Fitting a helical minibinder to an ABM domain-containing protein

A surface that mixes nonpolar and charged groups poses two chemical problems at once. A binder has to cover the nonpolar side chains closely enough to displace water, while leaving the neighbouring charges either solvated or suitably paired. The site considered here, on an ABM domain-containing protein from Actinomycetes, was a surface of this kind, and the binder was a 77-residue minibinder. All structures and effects on binding described below came from computation, not from experiment.

Target sequence: MTSAGSNEGGTVLELVVFRAKEGVTRERLLGTVDAVSEWARAQPGFVSRDLTYDAAGDRWVEMIWWTSTADAEASVKAAETSDLCAPMFALIDPESMLFLHGVPQIERVVA

Starting binder sequence: QSEEARERRRRRRRLAARLFFLFLMIAFMYQTGSMSPEEYKERKEELRKIMDELDKALEEEEEEEEDEEDEEAEEAA

Predicted complex (target, then binder):
């Protein structure tokens, strides 16, 4: 089975794992979240956003689902000049970051 | 004080966010084979130095602006 049903008709995961810069509290980072969600909702192909925190590793996990790889890649370029996103990105330690786009390999398993 | 100080702070935060995205871009170029490992290491070091300088400037400005914002808050109240 080729890629007929993967990116073209399905969703693409944008996974970001990062630590905040030294001295940035969870409260300070959380203060930037609503503006980024507002921005994301306006982007072509946006499906959903989840942000979670791993206390053991003191790191954040962001998952954004997009309708296509092209929309996900376009959103990254748009985020670069966004005044809504800039406060959050300024708090992230860029060398700590894992960034990837994942293409679903199975159908979503639900209860 | 003000709107100019707030605009400069926004501009500097945007510059910090742009440096963040430059880190992303060079990582992507390396991952896709558009940049050698040696060039990637060199570019990262250059960006790290610029980011460190910008973070220092932002920290110093925030201390100065907090003092000024306290005065503006009293005036606005």
């Amino acid at each position: 089975m080729t890629s007929a049903g993967s990116n073209e008709g399905g969703t693409v995961l944008e996974l970001v794992v990062f630590r905040a810069k030294e001295g940035v509290t969870r409260e300070r980072l959380l203060g930037t979240v609503d503006a980024v969600s507002e921005w994301a909702r306006a982007q072509p192909g946006f499906v959903s956003r989840d942000l979670t925190y791993d206390a053991a590793g003191d790191r954040w996990v962001e998952m954004i689902w997009w309708t296509s790889t092209a929309d996900a890649e376009a959103s990254v370029k748009a985020a670069e000049t966004s005044d809504l996103c800039a406060p959050m990105f300024a708090l992230i330690d860029p060398e700590s970051m894992l960034f990837l786009h994942g293409v679903p390999q199975i159908e979503r398993v639900v209860a | 004080q003000s709107e100019e100080a707030r605009e400069r702070r926004r501009r500097r935060r945007r510059l910090a966010a742009r440096l963040f995205f430059l880190f992303l871009m060079i990582a992507f170029m390396y991952q896709t084979g558009s940049m050698s490992p040696e060039e990637y290491k060199e570019r990262k070091e250059e960006l790290r130095k610029i980011m460190d300088e910008l973070d220092k400037a932002l920290e110093e400005e925030e201390e100065e602006e907090e003092d000024e914002e306290d005065e503006e808050a009293e005036e606005a109240a």

In the starting model, the binder's first helix laid Ala16, Ala17, Phe20, Phe21, Phe23 and Leu24 across the target, around its Phe89, Pro94 and Met97. Salt bridges joined binder Arg14 to target Asp83 and, from the second helix, binder Arg48 to target Glu95 and binder Asp55 to target Lys21. At each step, a script made one substitution in the binder, and the variant was compared with the reference, meaning the best design up to that point.

The first step was Arg10→Leu, and the predicted outcome was no change in affinity. Neither side chain held a steady contact with the target from this position in the first helix, which probably explains the indifference. A salt bridge appeared elsewhere, between binder Glu62 and target Arg28, without evident benefit. The starting design remained the reference.

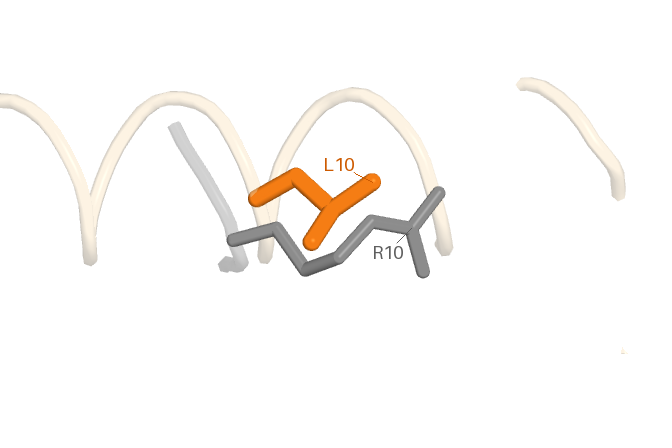
Close-up of Arg10→Leu, with the old side chain in gray and the new one in orange; target residues, blue in the close-ups, lie too far away to be drawn here. The close-ups each come from a single predicted structure, whose polar contacts are dashed; the discussion ignores those that don't recur across predictions.

The Arg48→Glu variant showed much poorer predicted binding. Arginine had formed a salt bridge with target Glu95, whereas the variant could not be placed on the target with confidence. The reversal would have set one carboxylate against another, so repulsion was a likely cause. Arg48 was kept.

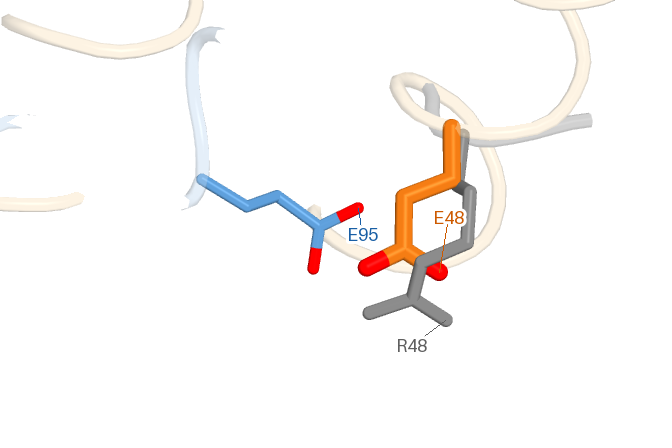
Arg48→Glu beside target Glu95, with the variant laid onto the earlier design's pose.

Phe21→Asp was, by computation, a large regression from the reference. The ring, on the first helix, had rested against target Ala79, Glu80 and Phe89, and with aspartate no reliable binding arrangement emerged. A short, charged side chain presumably could not replace that nonpolar surface, and it would also have brought negative charge close to Glu80. The substitution was discarded.

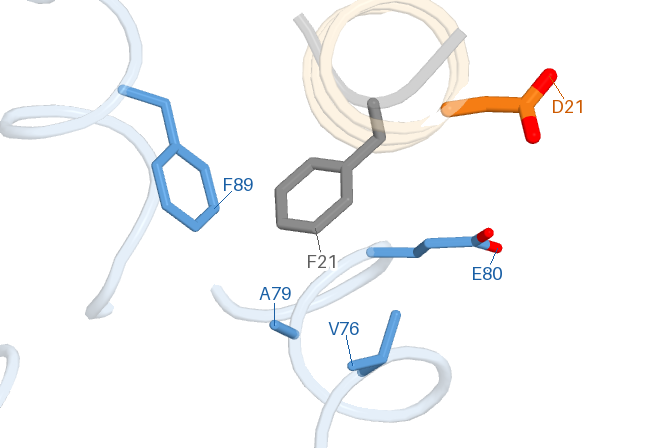
Phe21→Asp with target Val76, Ala79, Glu80 and Phe89.

According to the model, binding after Arg48→Gln moved downward. The salt bridge to target Glu95 was no longer possible, and the position of the binder again became uncertain. The penalty was smaller than with glutamate, suggesting that a neutral amide paired less well with Glu95 than arginine did but at least avoided repelling it. The reference stood.

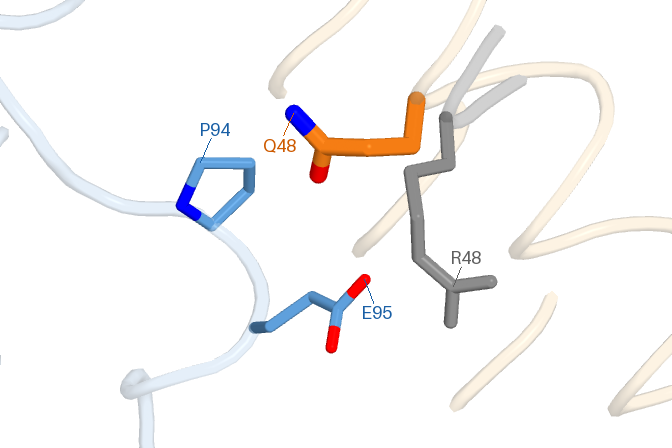
Arg48→Gln near target Pro94 and Glu95.

Relative to the reference, Ala27→Arg strengthened the predicted association with the target. Alanine, farther along the first helix, had made no lasting contact, but arginine reached across to hydrogen-bond with the backbone of target Met97. That residue lies in a loop, where backbone carbonyls are often free to accept a bond from a long donor side chain. The new bond plausibly accounted for the gain, and this variant became the reference.

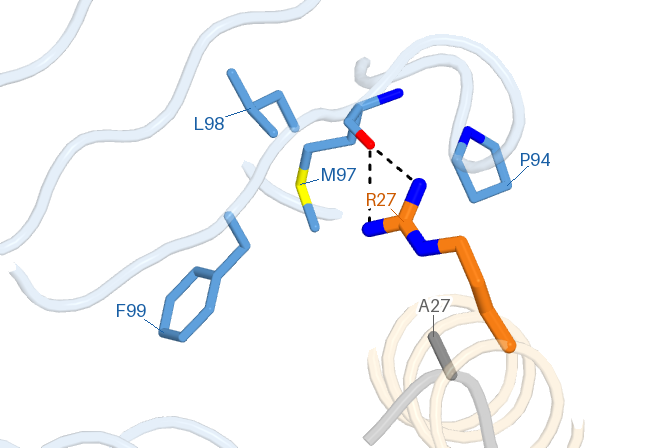
Ala27→Arg with target Pro94, Met97, Leu98 and Phe99.

Arg13→Gln was a loss for predicted binding. Arginine, on the first helix, had only grazed target Ala86, while glutamine settled against both Ala86 and Pro87. Elsewhere, binder Met51 lost its contact with target Lys21. Since the local packing had increased, the contacts offered no clear explanation, and Arg13 was retained.

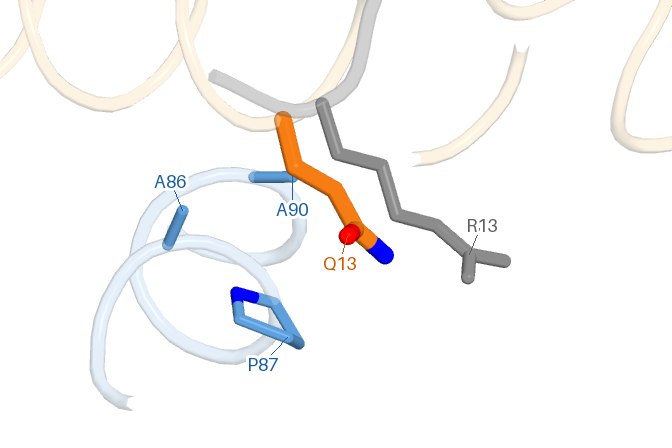
Arg13→Gln with target Ala86, Pro87 and Ala90.

For Phe20→Lys, the predicted outcome was a large loss of affinity. The ring had occupied the middle of the first helix's binding face, among target Phe89, Ile92, Pro94 and Met97; the lysine variant found no dependable place on the target. Burying an ammonium group among nonpolar side chains means stripping away its water without supplying a counter-charge, which probably made the position untenable for lysine. It was not adopted.

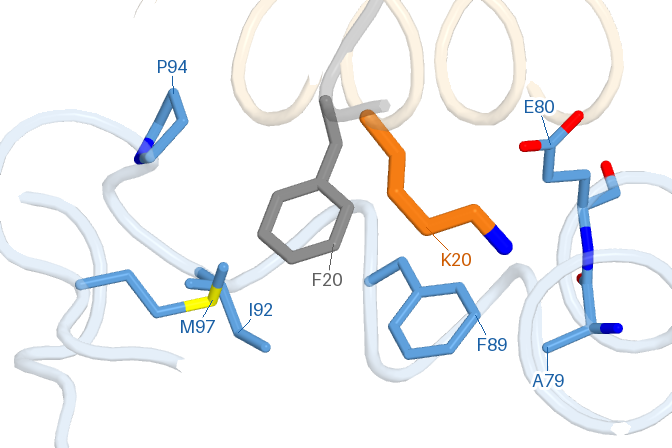
Phe20→Lys, laid onto the earlier design's pose, with target residues including Phe89, Ile92, Pro94 and Met97.

The Ala17→Tyr variant showed far poorer binding in the model. The alanine methyl group had sat against target Ala86 and Phe89, and its replacement left the binder without a well-defined position. The likeliest reading was steric: where two helices approach closely, a large ring has little room and can hold the surrounding surfaces apart. Ala17 stayed.

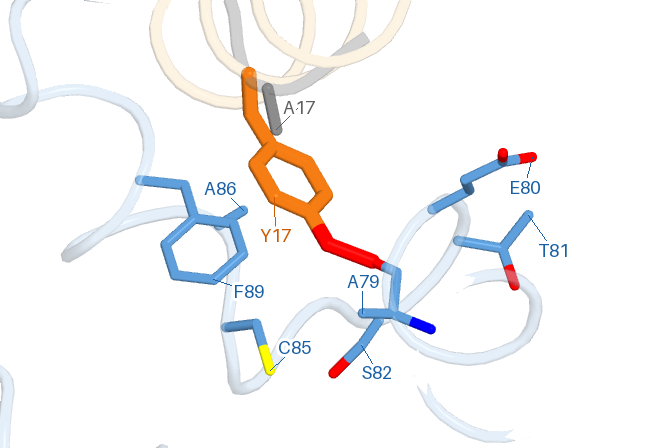
Ala17→Tyr amid the target's Ala79 to Phe89 segment, including Cys85 and Ala86.

Glu7→Ala brought no computed change from the reference. Near the beginning of the first helix, neither residue engaged the target steadily, so removing the charge apparently had little bearing on the interface. The reference kept its glutamate.

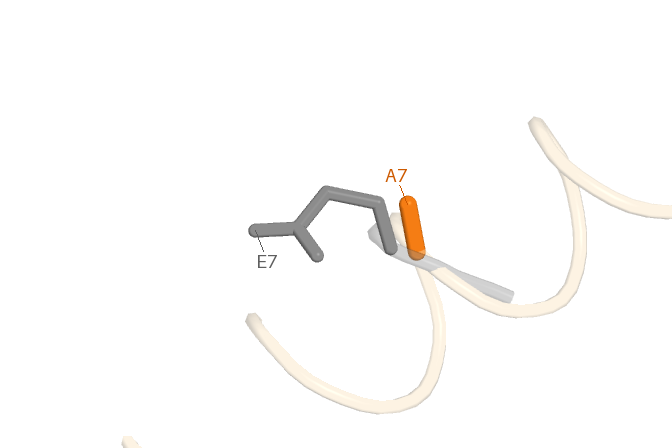
Glu7→Ala, with no target residue near enough to be drawn.

Modelled binding after Phe23→Tyr moved neither up nor down. Both rings lay against target Pro94 and Glu95. Aromatic faces commonly pack well on proline, and the added hydroxyl seemed to be accommodated without finding a partner on the target. Phenylalanine was retained.

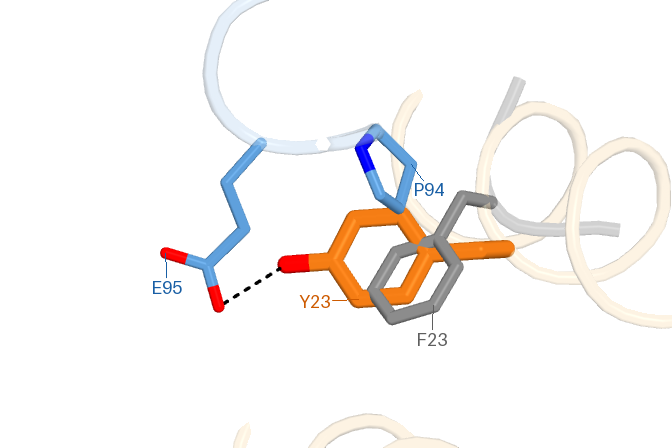
Phe23→Tyr against target Pro94 and Glu95.

Phe20→Leu strengthened the computed association relative to the reference. Leucine touched the same target residues as the ring had, namely Phe89, Ile92, Pro94 and Met97, and binder Arg10 now came to rest against target Asp83. A smaller nonpolar side chain may have let the helix seat more comfortably, although the unchanged local contacts could not establish this. Together with the lysine result, it suggested that the position needed hydrophobicity but not an aromatic ring. The variant, carrying Leu20 and Arg27, became the reference.

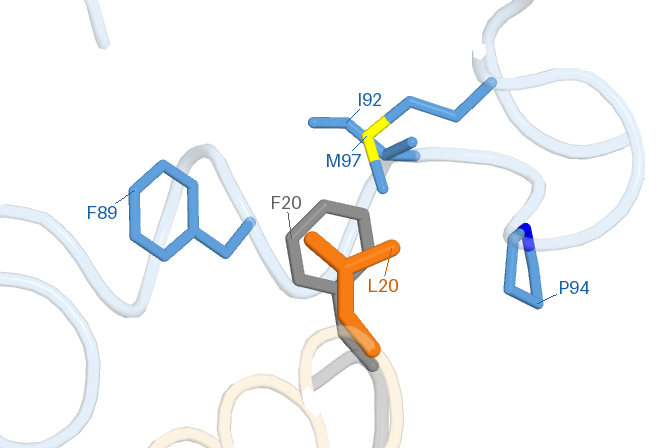
Phe20→Leu among target Phe89, Ile92, Pro94 and Met97.

Met25→Arg was a gain for predicted binding. Methionine, on the first helix, had no persistent partner on the target, whereas arginine formed a salt bridge with Glu80. As at position 27, a long basic side chain seemed to extend the interface by reaching a polar group beside the nonpolar patch. Arg25 was carried forward with Leu20 and Arg27 in the new reference.

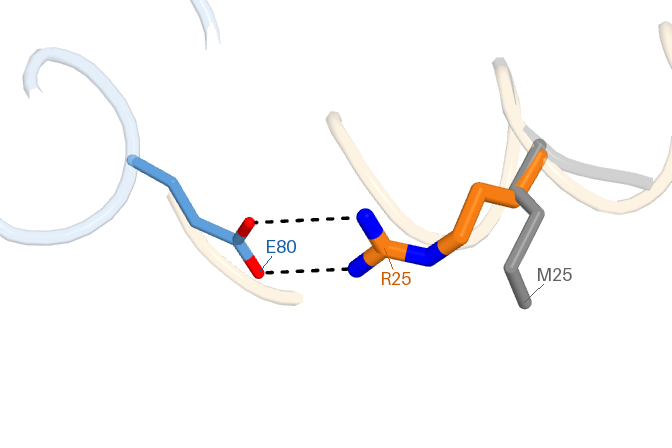
Met25→Arg beside target Glu80.

With Arg13→Phe, the prediction was essentially no change in affinity. In the current reference, arginine lay against target Ala86 and Pro87; the ring kept those contacts and added Ala90, while binder Arg14 lost its packing against target Asp83. These changes may have offset each other. Positive charge was apparently not essential here, which left the glutamine result unexplained. The reference was unchanged.

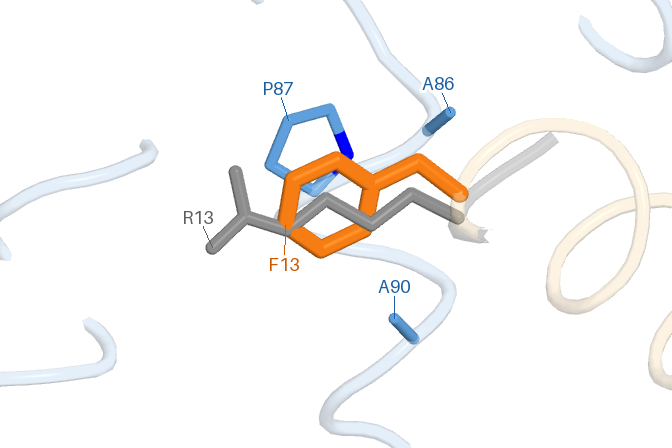
Arg13→Phe with target Ala86, Pro87 and Ala90.

The Ala17→Pro variant showed markedly poorer predicted binding. Proline preserved the contacts with target Ala86 and Phe89 and added Glu80, but binder Arg10 came away from target Asp83, and binder Arg13 from target Ala86 and Pro87. Proline lacks the backbone hydrogen that a helix uses for internal bonding, so it may have distorted the preceding turns. Alanine, both small and favourable to helices, was kept.

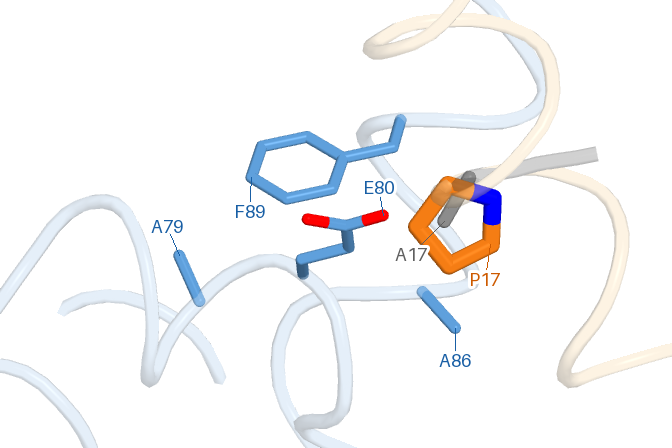
Ala17→Pro with target Ala79, Glu80, Ala86 and Phe89.

Arg14→Gln represented no real change from the reference in modelled binding. Arginine, on the first helix, had packed against target Asp83 and formed a salt bridge with it. Glutamine instead hydrogen-bonded to Asp83 and to the backbone of target Thr81 and Ser82. Well-placed neutral bonds could apparently stand in for the ion pair, but without an advantage the substitution was not kept.

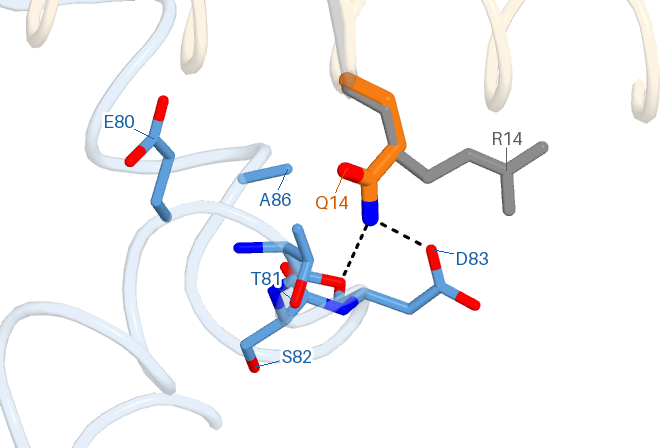
Arg14→Gln with target Glu80, Thr81, Ser82, Asp83 and Ala86.

After Arg48→His, computed binding held about level. Histidine replaced the salt bridge with a hydrogen bond to target Glu95 and also packed against it, while binder Phe23 lost contact with that glutamate. A full ion pair therefore seemed dispensable if the side chain still engaged Glu95. Glutamine had been tried in an earlier reference, however, so the two replacements were not strictly comparable. Arg48 remained.

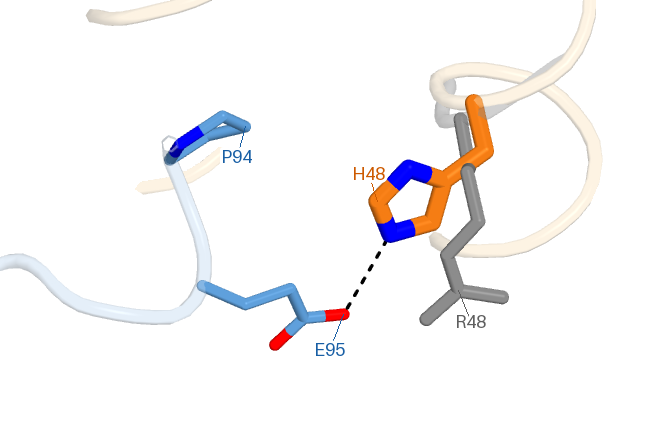
Arg48→His near target Pro94 and Glu95.

Lys44→Leu did not appreciably alter the predicted association. In the reference, this lysine on the second helix lay against target Glu95 and formed a salt bridge with it, whereas leucine only brushed it. Binder Arg48 gained packing against Glu95, and binder Met51 lost contact with target Pro94. With Arg48 still serving the same carboxylate, the lysine may have been largely redundant. The reference was left as it was.

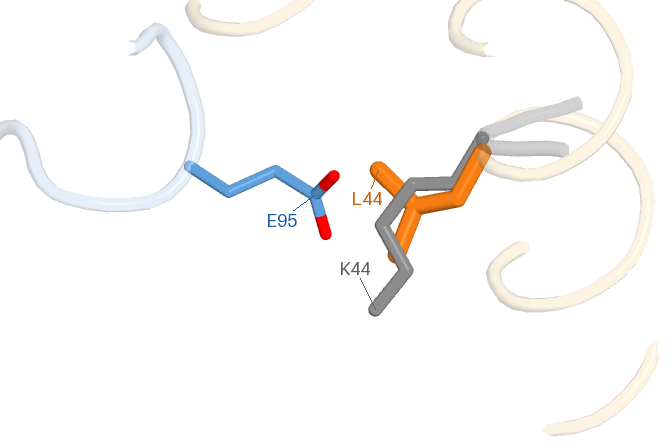
Lys44→Leu beside target Glu95.

Phe23→Tyr, repeated in the newer reference, was binding-neutral in the model. The ring again lay on target Pro94 and Glu95, although the salt bridge from binder Lys44 to Glu95 and the contact of binder Met51 with Pro94 were lost. Either aromatic residue seemed adequate in both backgrounds, and Phe23 stayed.

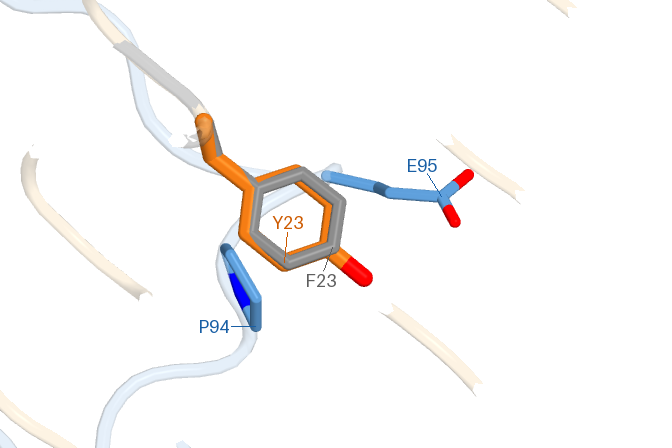
Phe23→Tyr in the newer reference, with target Pro94 and Glu95.

The best design overall thus combined Phe20→Leu, Met25→Arg and Ala27→Arg. Its predicted binding was far better than that of the starting design, and its interface was modelled with confidence.

Final binder sequence: QSEEARERRRRRRRLAARLLFLFLRIRFMYQTGSMSPEEYKERKEELRKIMDELDKALEEEEEEEEDEEDEEAEEAA

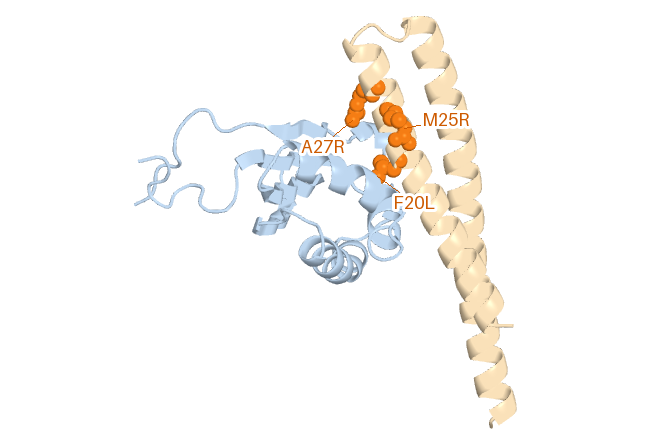
The whole final complex, with the target in pale blue, the binder in pale orange and the side chains that differ from the start as orange spheres.

For this target, the predictions favoured a nonpolar core on the binder's first helix. Position 17 was best left as alanine, close against target Ala86 and Phe89. Position 20 preferred leucine to phenylalanine among target Phe89, Ile92, Pro94 and Met97. Phe21 covered target Val76, Ala79, Glu80 and Phe89, and either phenylalanine or tyrosine at position 23 covered target Pro94. Binder Ala16, Leu24, Met51, Asp55 and Glu62 also made contacts, but were never varied.

Around that core, the predictions favoured side chains able to donate hydrogen bonds: arginine at position 25 for target Glu80, arginine at 27 for the backbone of target Met97, arginine or glutamine at 14 for target Asp83, and arginine or histidine at 48 for target Glu95. Positions 7, 10 and 44 tolerated the replacements tried. The choices to avoid, by the same predictions, were charge at core positions 20 and 21, a bulky ring or proline at 17, glutamine at 13 or 48 and, especially, a carboxylate at 48 facing the target's own.